What does a binder have to cover on this target? It meets a shallow face where several strands run beside flexible loops. A tryptophan offers a broad greasy surface, a proline and two glycines shape the loops, and arginines bring positive charge. The target is a PemK family protein from Halococcus, and the binder is a minibinder of 74 residues. Structures and outcomes here are all computed, not measured, so experiments could well tell a different story.

Target sequence: MTYQRGDVIWAVDPYRSGSNSRPWVLISNDSLPYADSEYIAMILTTKSHPGNRRLTASDWEYGGSPRTSYISPWTVGTIKHDQTRTVQGRLGVGVVEEVVGELESYIEAEESA
Starting binder sequence: SKKLEKLIKKIEKLAKEFPEYADFLYDIAEGFKEMSAERALNILKNYIKAMNKSKGDKKLAKAMKKALKEVEND

Here is the predicted structure of the unmutated complex.
């Protein structure tokens, strides 16, 4: 396994027919039961829908986006390693934690004191 | 610019040569159409670095490096 949390990778979309790939940011850690062959990931998109997180040059540890790109924190999927094609770069830990926190805010249960 | 157009054409040619990476390479080519040659060359250098770190894209990384060199030496 060659990809890490924060990597932006191009992988075949598991929900569409054909072999077309698109970019995903990996958000899962090594505790995932099949972490040696699977990732949990969020899509990158060029669309600026409300709630999408716009990426800037400072968000990238290395690599980058040739077009203005956004992370969609609620558009989550499981990507198998054999569906991956190549790496575009790696996002910094700050933006990854931010979008993971955004996802958590949509799914965590409210607790009573 | 003529340098940028040459770079875009080389990336599109690579997309045909490496069909498993075509979506990625065409996305790069499309994005380069709206930026300076200097910025496009820097982005390409960063992609080569990313591929070398992954150890999974040696043939593509080598081809992209060749394309970069050919445009820079023009």
């Amino acid at each position: 396994m060659t990809y890490q949390r924060g990597d932006v990778i191009w992988a075949v979309d598991p929900y569409r027919s054909g072999s077309n790939s698109r970019p995903w940011v990996l958000i899962s850690n090594d505790s995932l039961p099949y972490a040696d062959s699977e990732y949990i990931a969020m899509i990158l998109t060029t669309k600026s829908h409300p709630g999408n997180r716009r990426l800037t040059a400072s968000d990238w540890e290395y690599g980058g986006s040739p077009r203005t790109s956004y992370i969609s924190p609620w558009t989550v999927g499981t990507i198998k390693h054999d569906q991956t094609r190549t790496v575009q770069g790696r996002l910094g830990v700050g933006v990854v934690e931010e979008v993971v926190g955004e996802l958590e805010s949509y799914i965590e249960a409210e607790e009573s004191a | 610019s003529k340098k940028l157009e040459k770079l875009i054409k080389k990336i599109e040619k690579l997309a045909k040569e490496f069909p498993e990476y075509a979506d990625f390479l065409y996305d790069i080519a499309e994005g380069f159409k709206e930026m300076s040659a200097e910025r496009a060359l820097n982005i390409l250098k960063n992609y080569i670095k990313a591929m070398n770190k992954s150890k999974g894209d040696k043939k593509l990384a080598k081809a992209m490096k060749k394309a970069l060199k050919e445009v820079e030496n023009d």

How does the starting design sit on that face? Two binder helices do most of the work. On helix 2, Y21 lies against the target's R85 and T86, D23 hydrogen-bonds to S21 beside W10 and N20, F24 covers W10, T86 and Q88, and D27 pairs its charge with R67. On helix 3, N46 and Y47 meet the glycine loop at G63 and G64, while A50 and K53 rest on Y62. Two loop residues add M35 against P66 and S54 against V87. This is the first reference.

What happens if the acid at binder position 23 becomes a large aromatic, D23Y? D23 touches the target's W10 and N20 and hydrogen-bonds to S21, through both its backbone and its side chain. Computed binding stays about level, so the reference is kept. Y23 still reaches W10 and N20, adds S19, and hydrogen-bonds to N20 instead. One polar link probably stands in for the other.

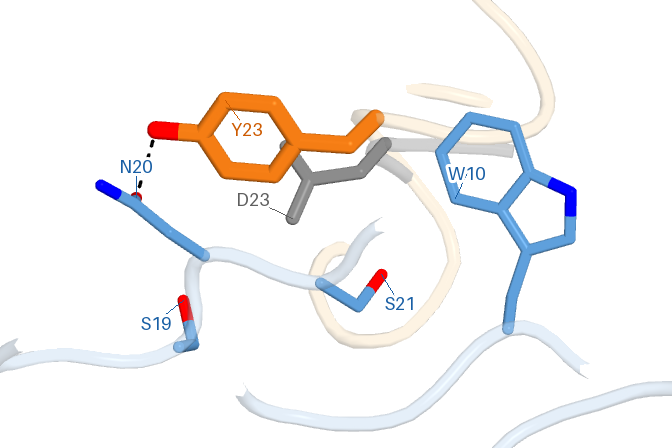
D23Y on the binder, with the old side chain gray, the new one orange and the target's W10, S19, N20 and S21 blue. These views use one predicted model apiece and draw its polar contacts as dashes; only those that persist from model to model count as bonds in the text.

Can two greasy positions be reshaped together, with F24I on helix 2 and A50L on helix 3? F24 covers the target's W10, T86 and Q88, and A50 touches Y62. Computed binding goes down, and the reference stays. The model settles on no reliable placement for this variant, so there are no new contacts to read. Losing an aromatic ring beside W10 may hurt, but so may the added bulk at 50, and the pair can't be separated.

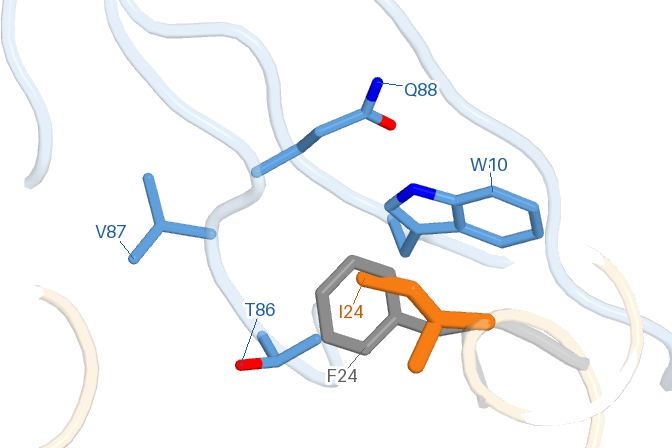
F24I on the binder, near the target's W10, T86, V87 and Q88.

Is there room for a big side chain at the glycine on helix 2, in the swap G31W? G31 only grazes the target's P66 and R67. With tryptophan there, computed binding drops, and the reference is unchanged. Again the predicted placement is too uncertain to give contacts. The likely reason is size: a glycine close to the target leaves little space for a bulky ring.

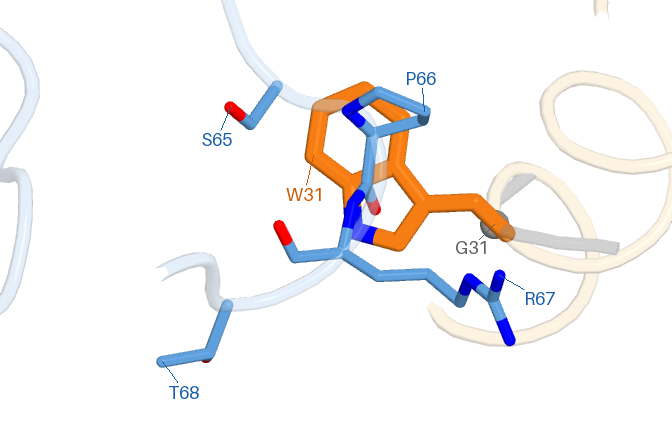
G31W, with the variant laid onto the earlier design's pose, near the target's S65, P66, R67 and T68.

How much is a salt bridge worth? D27S tests that: D27 rests on the target's W10 and pairs with the positive R67, and serine can't carry the charge. Computed binding hardly moves, and the reference stays. S27 keeps its touch on W10 and loses R67. The charge pair probably adds little overall, perhaps because both partners are also comfortable in water.

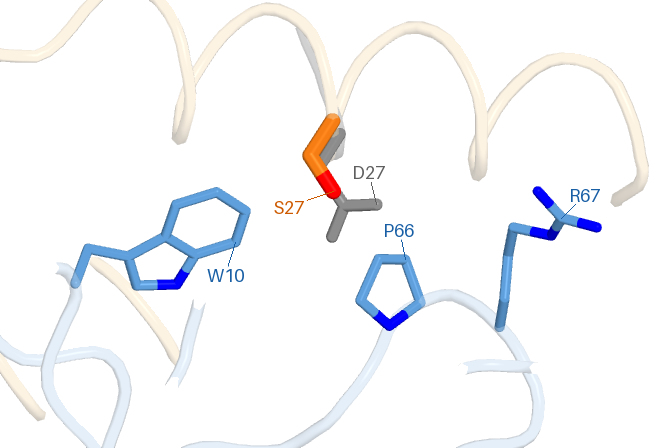
D27S on the binder, near the target's W10, P66 and R67.

What if the same position turns aromatic, D27F, while a neighbor on helix 2 is trimmed, E20A? D27 has the contacts just described, and E20 only brushes the target's R85. This time computed binding goes up, and the double variant becomes the reference. F27 spreads over W10, T46, P66 and R67, and the binder's F32 now reaches P66 as well, while A20 still just brushes R85. A large nonpolar ring plausibly suits this patch, though E20A may share the credit.

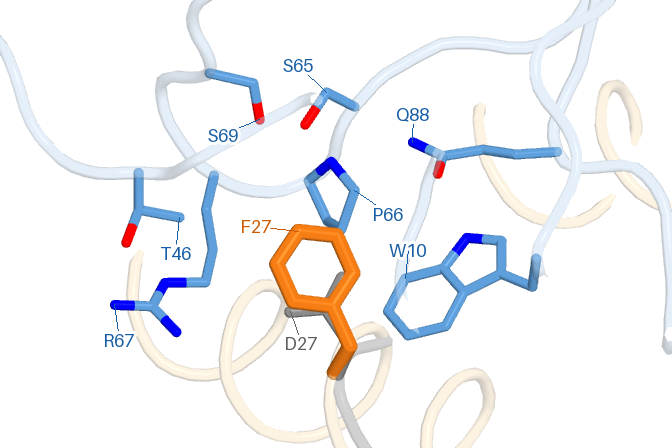
D27F on the binder, near the target's W10, T46, S65, P66, R67, S69 and Q88.

Does position 24 need its ring? Consider F24N, made together with E30D. F24 covers the target's W10, T86 and Q88, and E30 makes slight contact with R67. Computed binding comes out about even, leaving the reference in place. N24 keeps W10 and T86 but gives up Q88, D30 has no steady contact, and the binder's Y47 loses its hold on G64. On contacts alone one would expect a loss, so they don't explain the result.

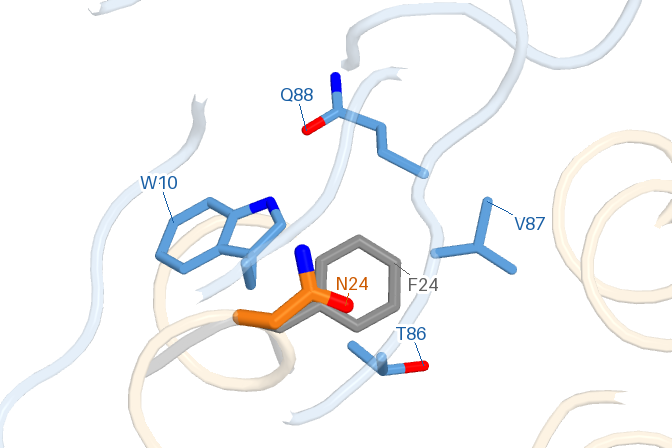
F24N on the binder, near the target's W10, T86, V87 and Q88.

Now helix 2 changes at two places, A20G and F32K. Can a charged lysine replace the phenylalanine that lies against the target's P66, while A20, which just brushes R85, loses its last side-chain carbon? Computed binding goes down, and the reference remains. K32 finds no steady contact, and F27 lets go of T46. The binder's E34 does gain R67 and a hydrogen bond to the backbone of T68, but that doesn't make up the difference. Trading a greasy ring for a charge beside proline is a likely cause, though glycine, which loosens helices, may contribute.

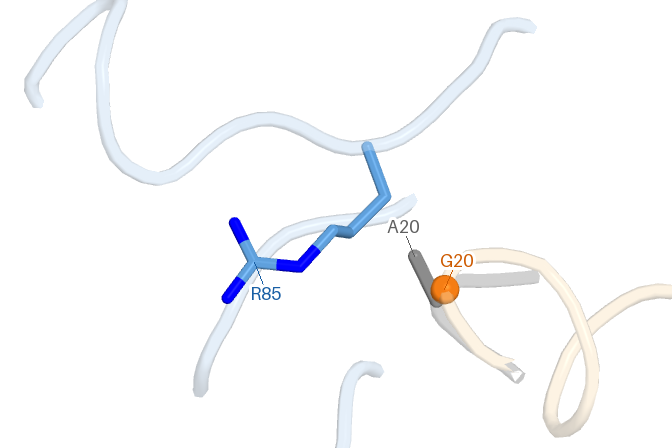
A20G on the binder, near the target's R85.

What is left at position 23 when the polar group is removed altogether? The variant carries D23A and E30M. D23 touches the target's W10, N20 and S21 and hydrogen-bonds to the backbone of S21, while E30 lightly meets R67. Computed binding falls, and the reference holds its place. A23 keeps W10 and N20 but has no hydrogen bond, and M30 lies more fully on R67. The missing polar link may be what costs, but E30M changes at the same time.

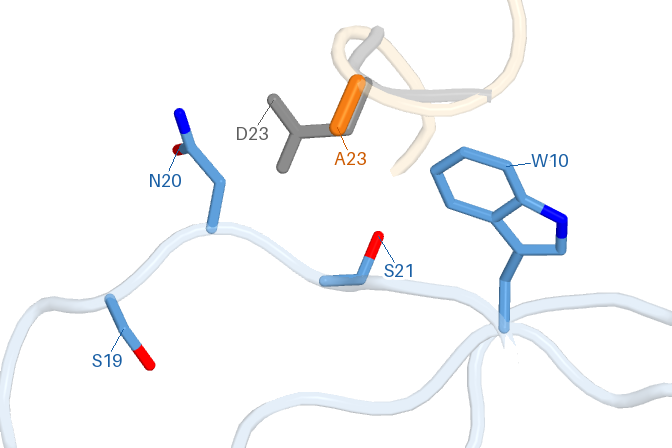
D23A on the binder, near the target's W10, S19, N20 and S21.

Would more surface at position 50 help? A50W puts the largest side chain on helix 3, alongside F24M on helix 2. A50 touches only the target's Y62, and F24 covers W10, T86 and Q88. Computed binding declines, so the reference stands. Yet W50 gathers Y62, V87, G89 and R90, and M24 keeps all three of its partners. More contact is not better here. Perhaps the bulk shifts its surroundings, since the binder's N46 loses G63.

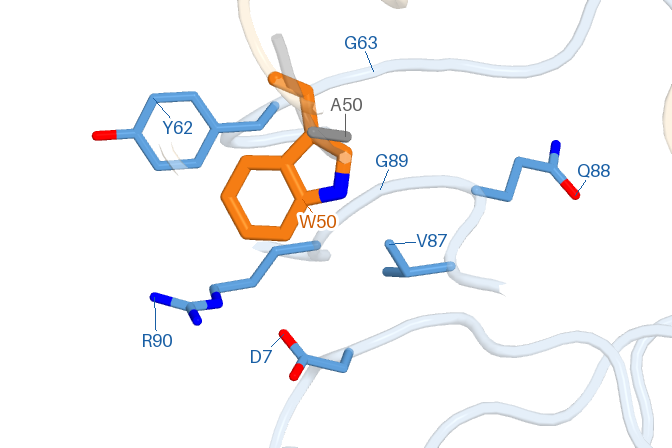
A50W on the binder, near the target's D7, Y62, G63, V87, Q88, G89 and R90.

And if position 50 stays small but turns polar, A50S, while Y21W enlarges the ring on helix 2? Y21 lies on the target's R85 and T86, and A50 on Y62. Computed binding goes down once more, with no change of reference. W21 keeps both partners and hydrogen-bonds to the backbone of R85, and S50 still meets Y62. Elsewhere, F27 loses T46, N46 loses G63 and K53 loses Y62. Those scattered losses fit the drop, but neither swap can be singled out.

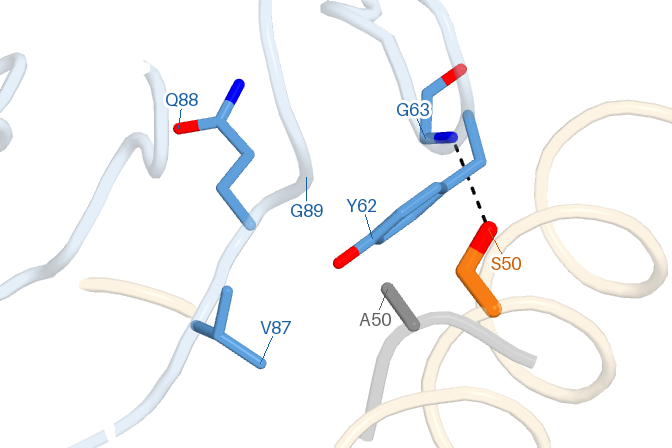
A50S on the binder, near the target's Y62, G63, V87, Q88 and G89.

Could a tyrosine at 50 do better, in A50Y with G31T? A50 sits on the target's Y62, and G31 grazes P66 and R67. Here computed binding falls a long way, and the reference is untouched. No trustworthy placement emerges, so contacts can't be compared. Both swaps add size at tight-looking positions, which may be the trouble.

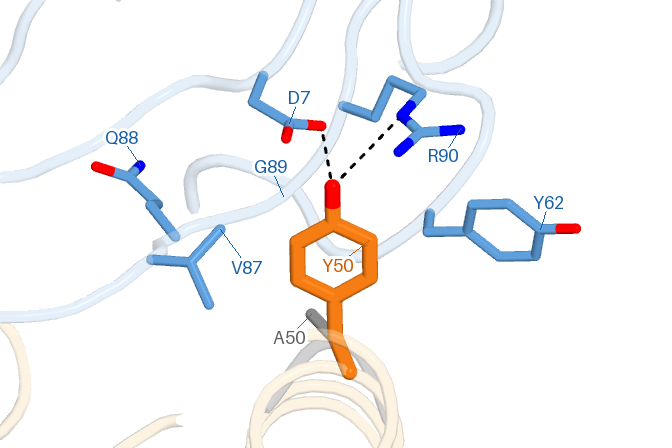
A50Y on the binder, near the target's D7, Y62, V87, Q88, G89 and R90.

What can one carbon do? I43V trims a helix 3 side chain that only skims the target's S65 and P66. Computed binding goes up, and this variant is the new reference. Yet V43 has no steady contact, and F32 no longer reaches P66. The listed contacts don't explain the gain, and it is better left as an open question.

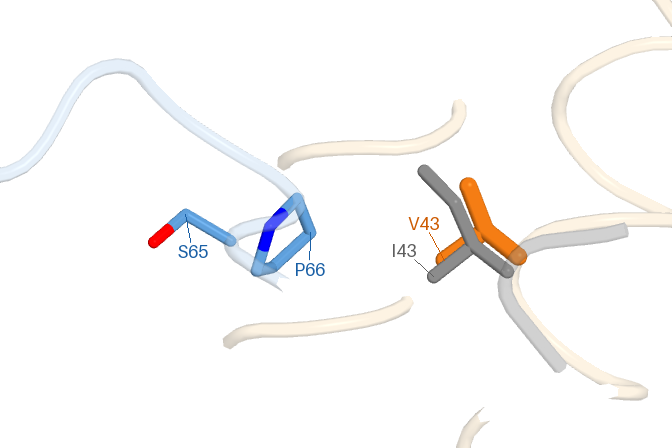
I43V on the binder, near the target's S65 and P66.

Suppose that position grows again, V43L, while position 50 gains a compact branch, A50V. V43 touches nothing steadily, and A50 rests on the target's Y62. Computed binding rises, and the reference moves to this variant. L43 now meets G64 and P66, and V50 reaches Y62, V87 and G89, although K53 gives up Y62. Moderate nonpolar side chains probably fill this area well, with the credit shared between the two.

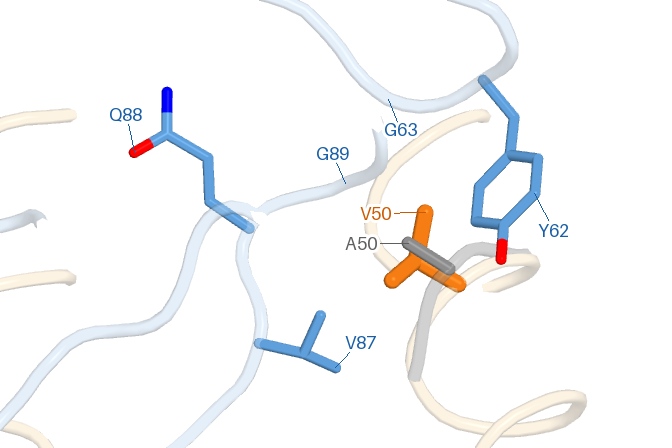
A50V on the binder, near the target's Y62, G63, V87, Q88 and G89.

Does the glycine loop welcome a ring at position 46? N46Y comes with I28V on helix 2. N46 lies on the target's G63, and I28 merely skims P66. Computed binding goes down, and the reference is retained. Y46 still touches G63 and V28 still skims P66. The binder's D57 gains a hydrogen bond to T86, while Y21 loses R85. The larger ring buys no new partner, and its size may disturb the fit.

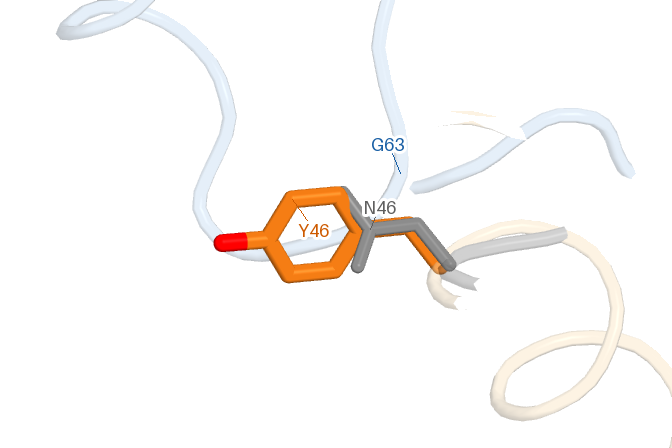
N46Y on the binder, near the target's G63.

What if one hydroxyl goes, Y47F, and a ring on helix 2 becomes smaller and more polar, Y21H? Y47 lies along the target's G64 and Q88 and hydrogen-bonds to the backbone of G64. Y21 covers R85 and T86. Computed binding goes up, and the pair becomes the reference. F47 loses that hydrogen bond but lies on G63, G64 and Q88, while H21 leaves R85 and hydrogen-bonds to T86. A plain ring seems to suit the glycines, though Y21H may matter as much.

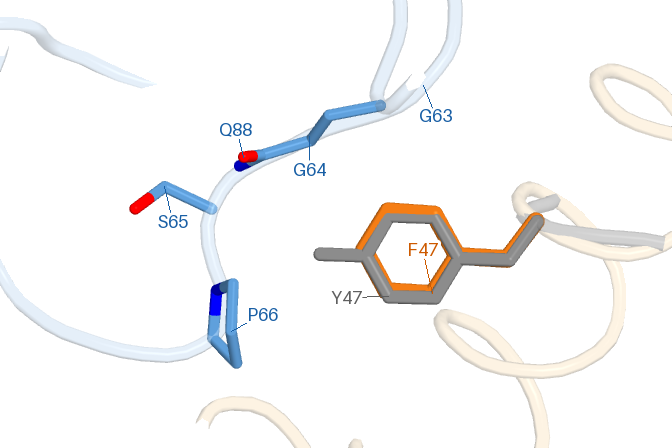
Y47F on the binder, near the target's G63, G64, S65, P66 and Q88.

Can a wider ring at position 24 pay for a more polar one at 43? The swaps are F24W and L43H. F24 covers the target's W10, T86 and Q88, and L43 meets G64 and P66. Computed binding is essentially unchanged, and the reference stays. W24 keeps its partners and adds P66, but H43 only grazes S65 and P66, and F47 trades G63, G64 and Q88 for P66. Gains and losses may simply cancel.

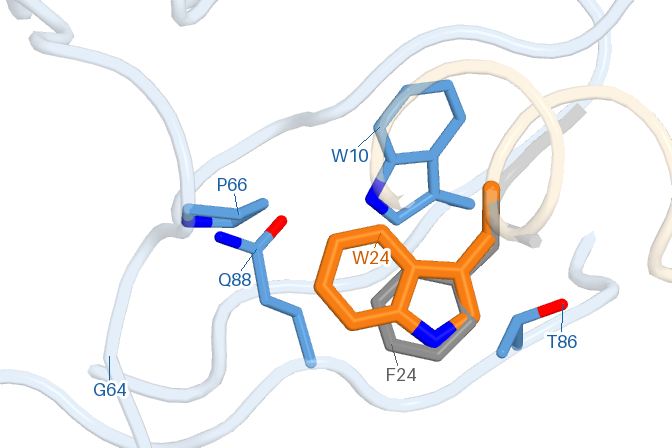
F24W on the binder, near the target's W10, G64, P66, T86 and Q88.

Which design stands at the end? It is the variant that brought in Y21H and Y47F, on top of E20A, D27F, V43L and A50V. Its computed binding is far above that of the starting design.

Final binder sequence: SKKLEKLIKKIEKLAKEFPAHADFLYFIAEGFKEMSAERALNLLKNFIKVMNKSKGDKKLAKAMKKALKEVEND

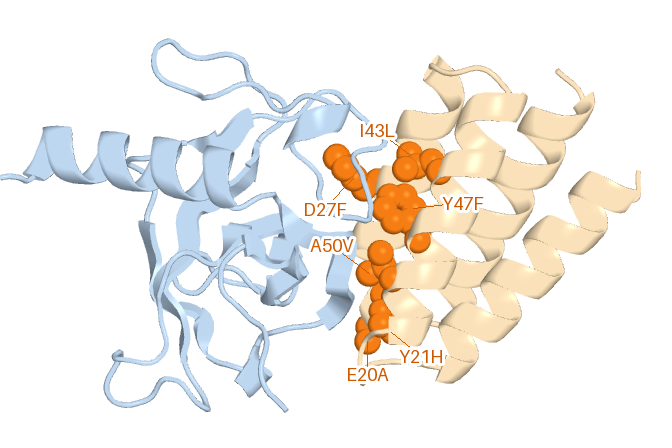
The whole final complex, with the target pale blue, the binder pale orange, and the side chains that differ from the start shown as orange spheres.

So what does this target want from a binder? The predictions favor a large nonpolar ring at 27, over the target's W10, T46, P66 and R67; serine there only matches the original acid. At 23 they favor a side chain that can hydrogen-bond near N20 and S21: aspartate and tyrosine come out level, while alanine falls in a paired variant. Phenylalanine at 24 is a sound choice over W10, T86 and Q88, but not a proven need, since asparagine and tryptophan hold level in paired variants.

On helix 3, they favor modest nonpolar side chains: leucine at 43 by G64 and P66, and valine at 50 by Y62, V87 and G89. Phenylalanine at 47 suits the glycine loop, and histidine at 21 suits T86, though those two arrive together. What is best avoided? Tryptophan at G31, most clearly, and probably large side chains at 50 and a tyrosine at 46, where partner swaps leave some doubt. Above all, a longer list of contacts does not guarantee stronger predicted binding.